# Substitutions in a nanobody directed at phosphatase NudJ

The target was phosphatase NudJ from Gammaproteobacteria: MIATIAQDSPRWRPNATVAAVIADGDRFLLVEESDPSTGATVFNQPAGHLEPGEGLIAAVEREVLEETRWHCHVSNYLGVALYTGGNGVTYLRHTFVATALTHDPTKALDPSIIAVHWFSLDEIRHRSQQLRSPLVYKAIEQFIKGQWAPLSLVVDL

The starting nanobody, numbered sequentially along its chain, was: EVQLVESGGGLVQAGGSLGLSCSASGLLIRFLYMGWYRQAPGKQREFVARISYAGTTEYADTVKGRFTISRDNAKNTVYLQMNSLKPEDTAVYYCSSSLFLDDTYWGQGTLVTVSS

Structure prediction before any mutation:
């Protein structure tokens, strides 16, 4: 009997992503970006994929800098959200609370970023049809409700 | 959980003054519009005052010049100073806020009675 070499499909995996809720006064830092699946212009928190070998907090700091030109300090964890988009891709999005520290206008923005905005909650509500996903609202809701967990819940071994 | 808790209601003579406060918990008010409404017996709840996250105020015509809404975001508290009170100001006063269009929060109310 010739044993077939196991050619198993890779285990199904969601896309692990990170995001930051960053507030200054009564406003939130959002990015205006092109949605790669539809080509539409959408608004999101600064967010992106976790990269190989990268810690979650470092990933947040990197994405915020790349997408907004802000250096930031991550202070809290807001939690993980599971969301399957219209393209069938499932995201595990880890969202953090961060503070904008310094702006570095010499950094090139990520090419997918059209603009960076500081929006009030009312301005975000007005743009509800242009939010990239329900996760954008959910993250802001959790933030305003003070659902801020300690960073000690996030272990990077 | 979100709670809005009003305090400062009571009995006051016409022409007098009274200060109301609304303490919020489970909700960071600095991002939100905050408002006061009132309901007299047998009447519908009516708008009294509103303050934006930027501090812009709006008042019902019946209270303009007499009532002042203010906020203290550090204390997570909103205030209504009521001067030159009239018997028609007698009502239960409610603090309110909305997080998104479908999420309106109300306090339990505080009774203000203005005697002639």

All structures and effects on binding were computed, and none was measured experimentally.

## Design 1: F100S

The binder bearing F100S in CDR3 was predicted to stick to the target better than the starting sequence, which served as the first baseline. F100 had rested against target L121, R125, Y137 and E141. Serine gave up this packing, but its backbone formed a hydrogen bond to R125. Nearby, the backbone of binder L99 gained a hydrogen bond to target Y137, and binder L101 settled against target S128 and Y137. Removing the ring may have let the whole loop sit more snugly. F100S was carried forward.

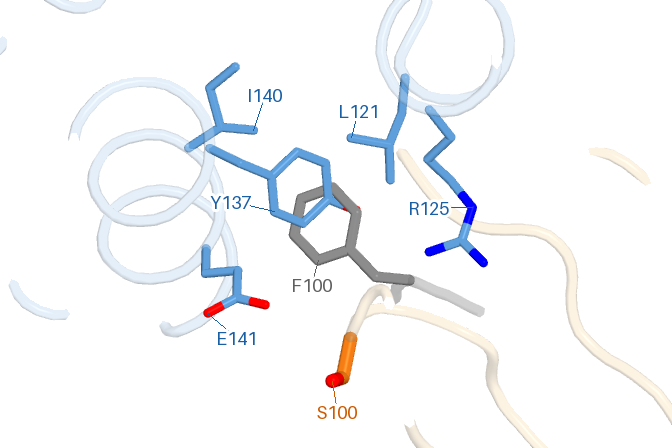
F100S beside target L121, R125, Y137 and E141, with the old side chain in gray, the new one in orange and target residues in blue. Here and below, any dashes link polar atoms that lie close in one sampled model; the discussion ignores those that don't recur across predictions.

## Design 2: L99N

The L99N variant, also altered in CDR3, was predicted to associate far less readily than the baseline and was discarded. L99 had lain against target E141, I144 and K145 while its backbone bonded to R125 and Y137. With asparagine, no reliable bound arrangement emerged. A polar amide was probably a poor replacement for a leucine covering nonpolar helix surface.

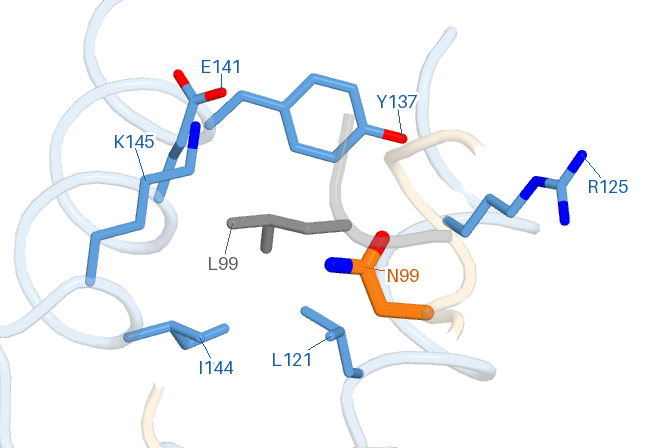
L99N with target R125, Y137, E141, I144 and K145.

## Design 3: L27F

L27F in CDR1 was computed to be unfavorable for binding and was not kept. Leucine had touched target I144, and phenylalanine reached both I144 and K145. However, binder L32 lost its own contact with I144, suggesting that the ring made room for itself at the expense of the rest of the loop.

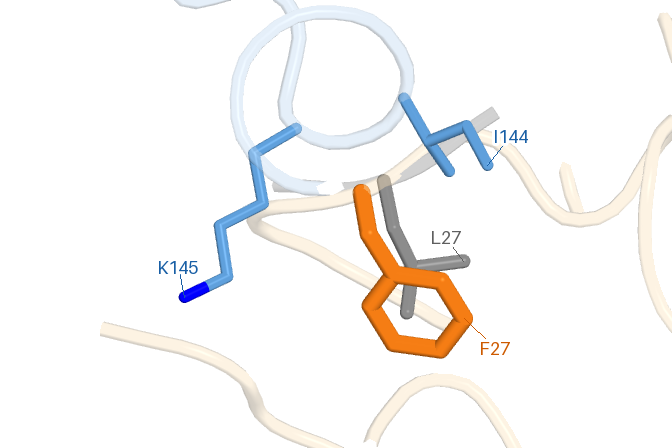
L27F next to target I144 and K145.

## Design 4: L27Q

The binder bearing L27Q was predicted to stick far less well than the baseline. Where leucine had packed against target I144, glutamine only grazed I144 and K145. The position seemed to need nonpolar character as well as a suitable shape, and leucine stayed.

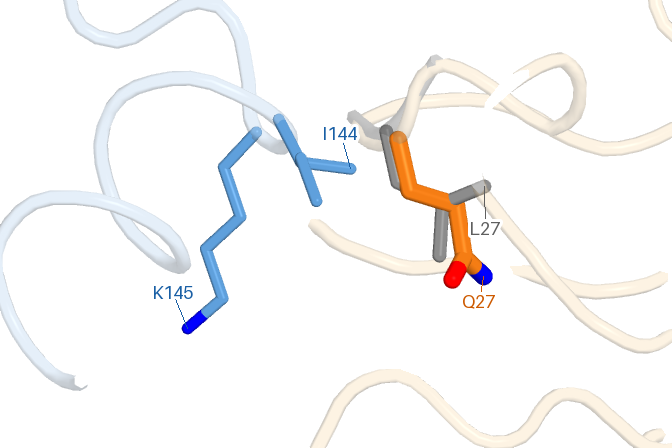
L27Q next to target I144 and K145.

## Design 5: F31Y

The F31Y variant, altered in CDR1, was expected to associate about as readily as the baseline. F31 had nestled among target A23, D26, F28, F143 and I144, a largely hydrophobic patch where strands met a helix. Tyrosine lost the contact with A23 but preserved the others, so the added hydroxyl appeared tolerable without being useful. Phenylalanine was retained.

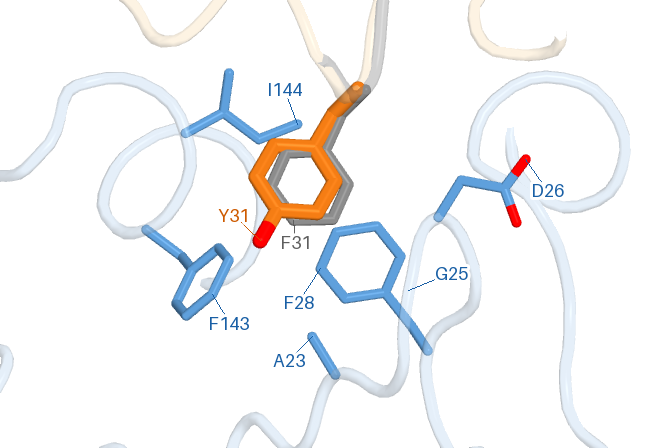
F31Y among target A23, D26, F28, F143 and I144.

## Design 6: L28F

L28F in CDR1 was predicted to be roughly neutral for binding and was not adopted. Both residues packed against target I144 and formed a backbone-to-backbone hydrogen bond with it. The ring also reached target G146, but this extra contact brought no evident advantage.

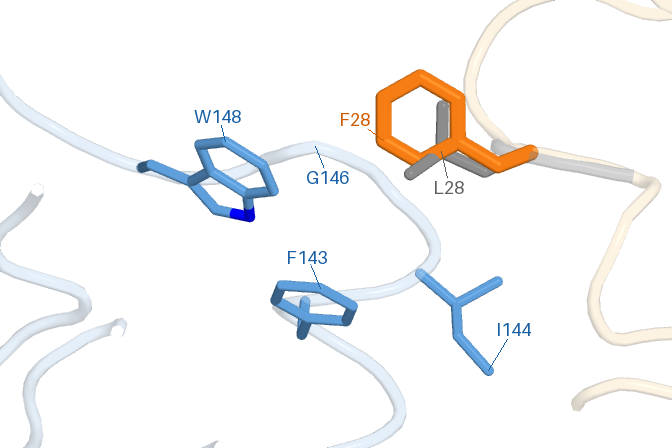
L28F near target F143, I144, G146 and W148.

## Design 7: S98E

The binder bearing S98E in CDR3 was predicted to stick better than the baseline. Serine had scarcely reached target R125, whereas the longer, negatively charged glutamate formed a salt bridge with it. The backbone at this position also hydrogen-bonded to R125. Charge complementarity was the likely source of the gain, and S98E joined F100S in the baseline.

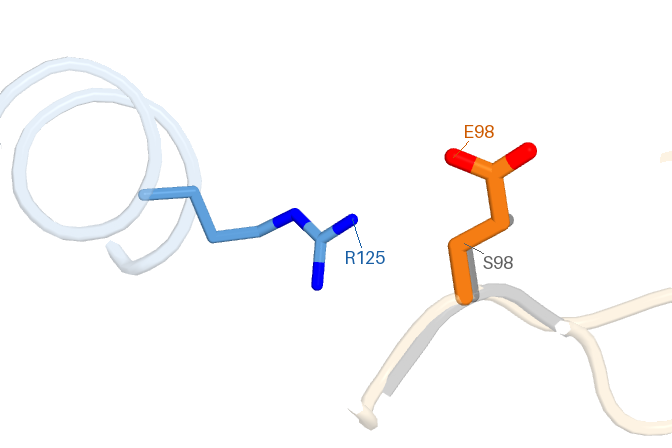
S98E and target R125.

## Design 8: L28R

The L28R variant was predicted to associate less readily than the baseline and was set aside. Arginine preserved the backbone bond to target I144, packed against F143 and W148, and hydrogen-bonded to the backbone of F143. It no longer packed against I144 as leucine had. The new contacts apparently could not offset that loss, or the cost of placing a charge against nonpolar surface.

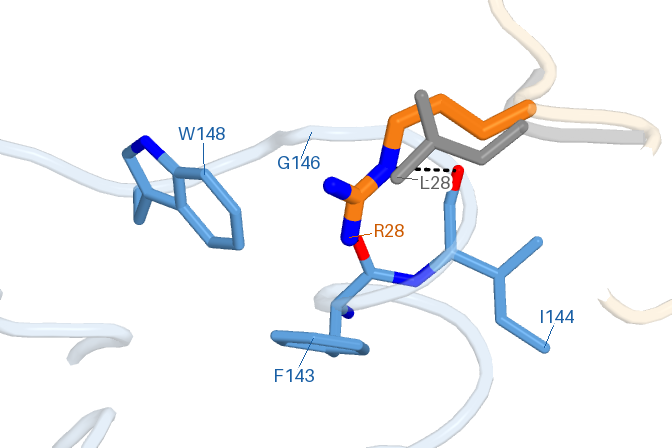
L28R near target F143, I144 and W148.

## Design 9: L28F with E98 present

Tested on the baseline that now carried E98, L28F was again computed to be about neutral for binding. Phenylalanine kept leucine's packing and backbone bond with target I144 and added G146, while binder L27 gained contact with I144. Either hydrophobic residue seemed adequate here, and leucine remained.

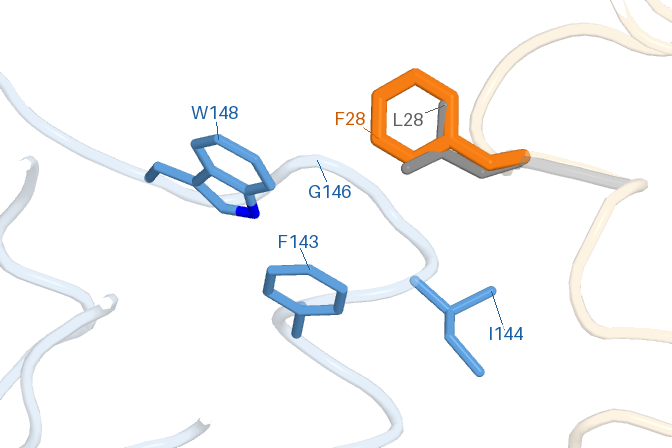
L28F near target I144 and G146.

## Design 10: L27E

The binder bearing L27E was predicted to stick far less well than the baseline and was dropped. In this baseline L27 only brushed target I144 and K145, yet the glutamate variant could not be placed on the target with confidence. Such light contacts did not explain so large an effect. Together with the phenylalanine and glutamine results, it suggested that leucine might help to shape CDR1.

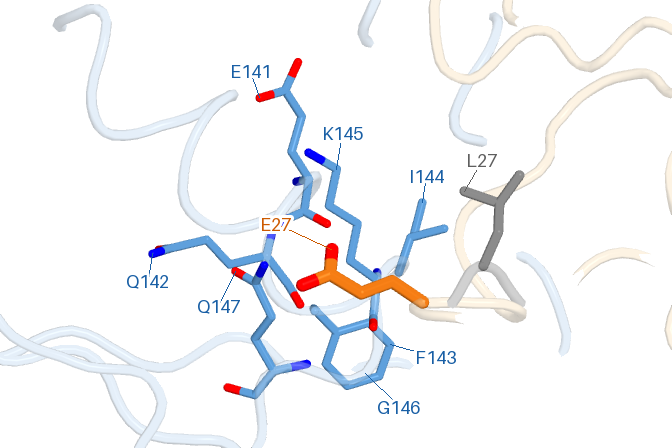
L27E overlaid on the baseline pose, near target E141, I144 and K145.

## Design 11: L28K

The L28K variant was expected to associate less readily than the baseline and was not retained. Lysine maintained the backbone bond with target I144 but lost leucine's packing against it. Both basic replacements had now lost this contact and fared worse, while phenylalanine had kept it and broken even, which pointed to a role for the hydrophobic side chain.

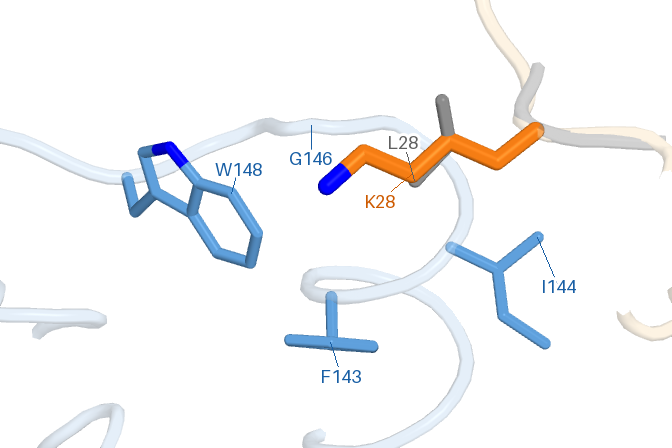
L28K near target F143, I144, G146 and W148.

## Design 12: F31D

F31D was predicted to be strongly unfavorable for binding and was rejected. The phenylalanine ring had covered target A23, D26, F28, F143 and I144, and without it no dependable complex was obtained. Aspartate would leave this patch poorly filled and bring a negative charge close to target D26, either of which could have contributed.

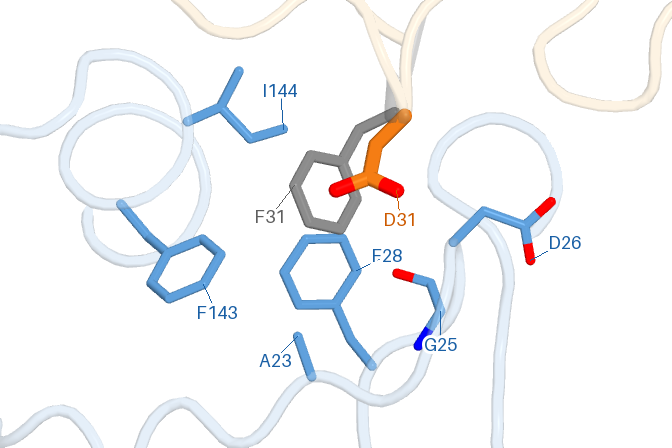
F31D overlaid on the baseline pose, among target A23, D26, F28, F143 and I144.

## Design 13: L32G

The binder bearing L32G in CDR1 was predicted to stick far less well than the baseline. L32 had pressed against target I144, whereas the glycine variant settled into no convincing binding position. Glycine removed the side chain and would also make the backbone more flexible, possibly loosening the neighboring F31. Leucine was kept.

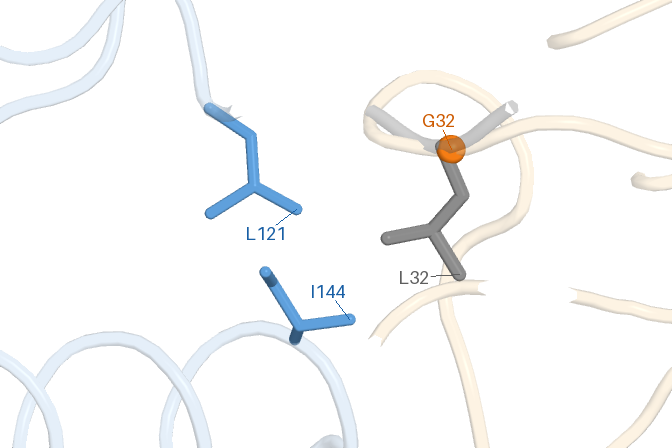
L32G with target L121 and I144.

## Design 14: Y53S

The Y53S variant, altered in CDR2, was predicted to associate far more readily than the baseline. Tyrosine had lain against target loop residues D26 and S120 and hydrogen-bonded to S120. Serine stayed in contact with D26 and hydrogen-bonded to it instead, and binder R30 gained packing against target G25. A small hydroxyl side chain probably suited the aspartate while allowing a closer approach to its loop. Y53S entered the baseline alongside S98E and F100S.

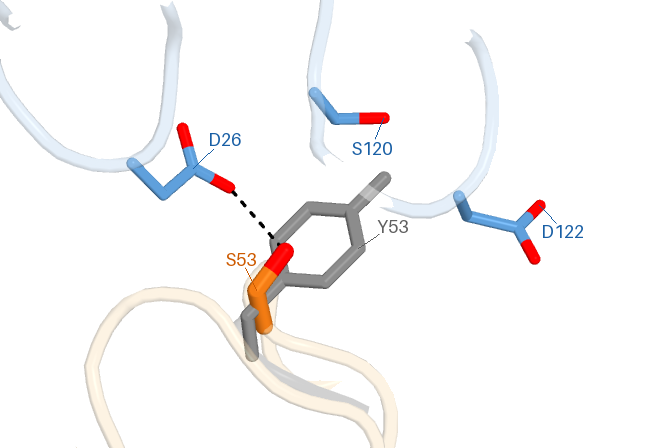
Y53S near target D26, S120 and D122.

## Design 15: F31W

F31W was computed to be strongly unfavorable for binding and was discarded. Tryptophan kept all of phenylalanine's packing partners and added a hydrogen bond to the backbone of target G25, while binder E98 regained a backbone bond to target R125. However, binder R30 and S53 lost their packing against target G25 and D26, respectively, and binder Y105 lost its hydrogen bond to target K145. The double ring was probably too large, disturbing the fit across the interface.

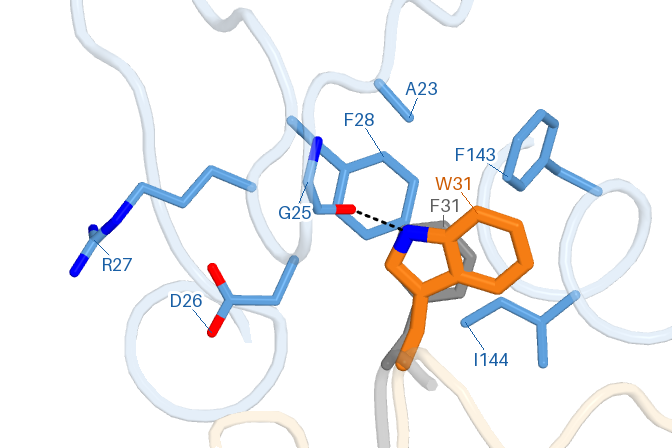
F31W among target A23, G25, D26, F28, F143 and I144.

## Design 16: S53R

The binder bearing S53R was predicted to stick far less well than the baseline, so serine stayed. Arginine replaced serine's hydrogen bond to target D26 with a salt bridge and also touched S120. Yet it brought its positive charge near target R27, and binder R30 again lacked packing against target G25, as it had with tyrosine at position 53. Bulk and charge repulsion together may have outweighed the salt bridge.

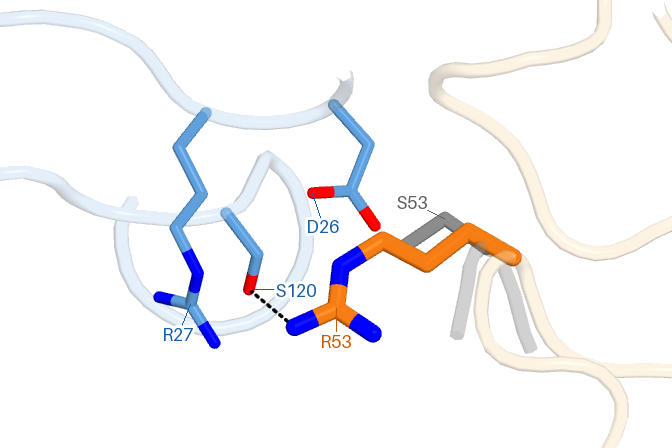
S53R with target D26, R27 and S120.

## Design 17: L99F

The L99F variant was predicted to associate less readily than the baseline and was not adopted. Phenylalanine kept the backbone bonds to target R125 and Y137 and the packing against E141 and K145, but exchanged I144 for L121. Around it, binder E98 lost its salt bridge and S100 its backbone bond, both to target R125, and binder L101 came away from target S128. The ring seemed to shift CDR3, so hydrophobicity alone was evidently not enough.

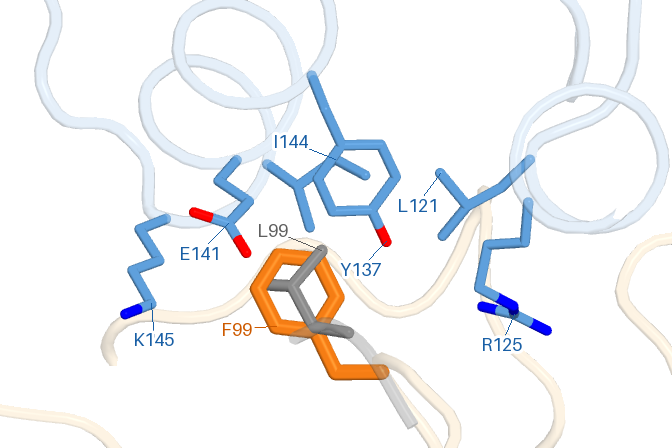
L99F with target L121, R125, Y137, E141, I144 and K145.

## Design 18: L101V

L101V in CDR3 was predicted to be unfavorable for binding and was not kept. Leucine had rested against target R125, S128 and Y137, but the shorter valine made no lasting contact. Binder S100 also lost its backbone bond to R125, and binder D103 came close to the similarly charged target E141. Leucine's reach probably helped to hold the loop in place.

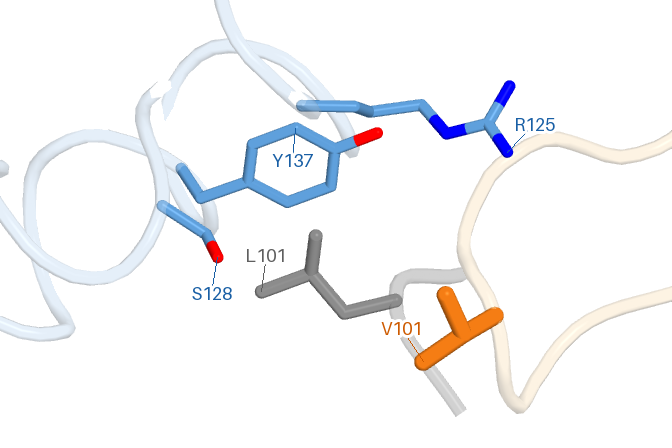
L101V near target R125, S128 and Y137.

## The resulting nanobody

The best design overall combined Y53S, S98E and F100S. It was predicted to bind far better than the starting nanobody, with a confidently modelled interface.

Its sequence was: EVQLVESGGGLVQAGGSLGLSCSASGLLIRFLYMGWYRQAPGKQREFVARISSAGTTEYADTVKGRFTISRDNAKNTVYLQMNSLKPEDTAVYYCSSELSLDDTYWGQGTLVTVSS

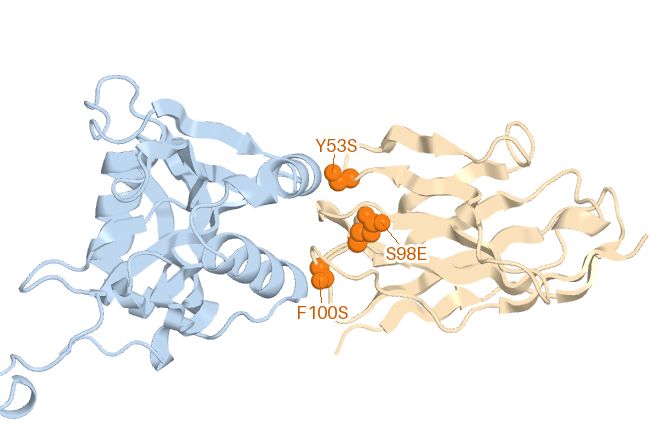
The final complex, with the target in pale blue, the binder in pale orange and the side chains that differ from the start as orange spheres.

## What the predictions favored for this target

The predictions favored a well-fitted hydrophobic group around target I144, formed by binder L28, F31, L32 and L99. Position 31 needed a single aromatic ring, phenylalanine or tyrosine, for the patch containing target F28 and F143. Position 28 accepted leucine or phenylalanine, and leucine outperformed every replacement tried at positions 27, 32, 99 and 101.

Around this group, the models favored glutamate at binder position 98 to pair with target R125, and serine at position 100, which appeared to help the CDR3 backbone bond to R125 and Y137. Serine was also preferred at position 53, facing target D26. The bonds from binder R30 to target G25 and from binder Y105 to target K145 were present in both the starting and final designs, although neither position was varied.

The predictions argued against polar or charged replacements for the hydrophobic residues near target I144, and against shortening binder L32 or L101. They also disfavored large rings at positions 27, 53, 99 and 100, tryptophan at 31, and arginine at 53 beside target R27. A new contact was of little use when it came at the cost of those its neighbors already made.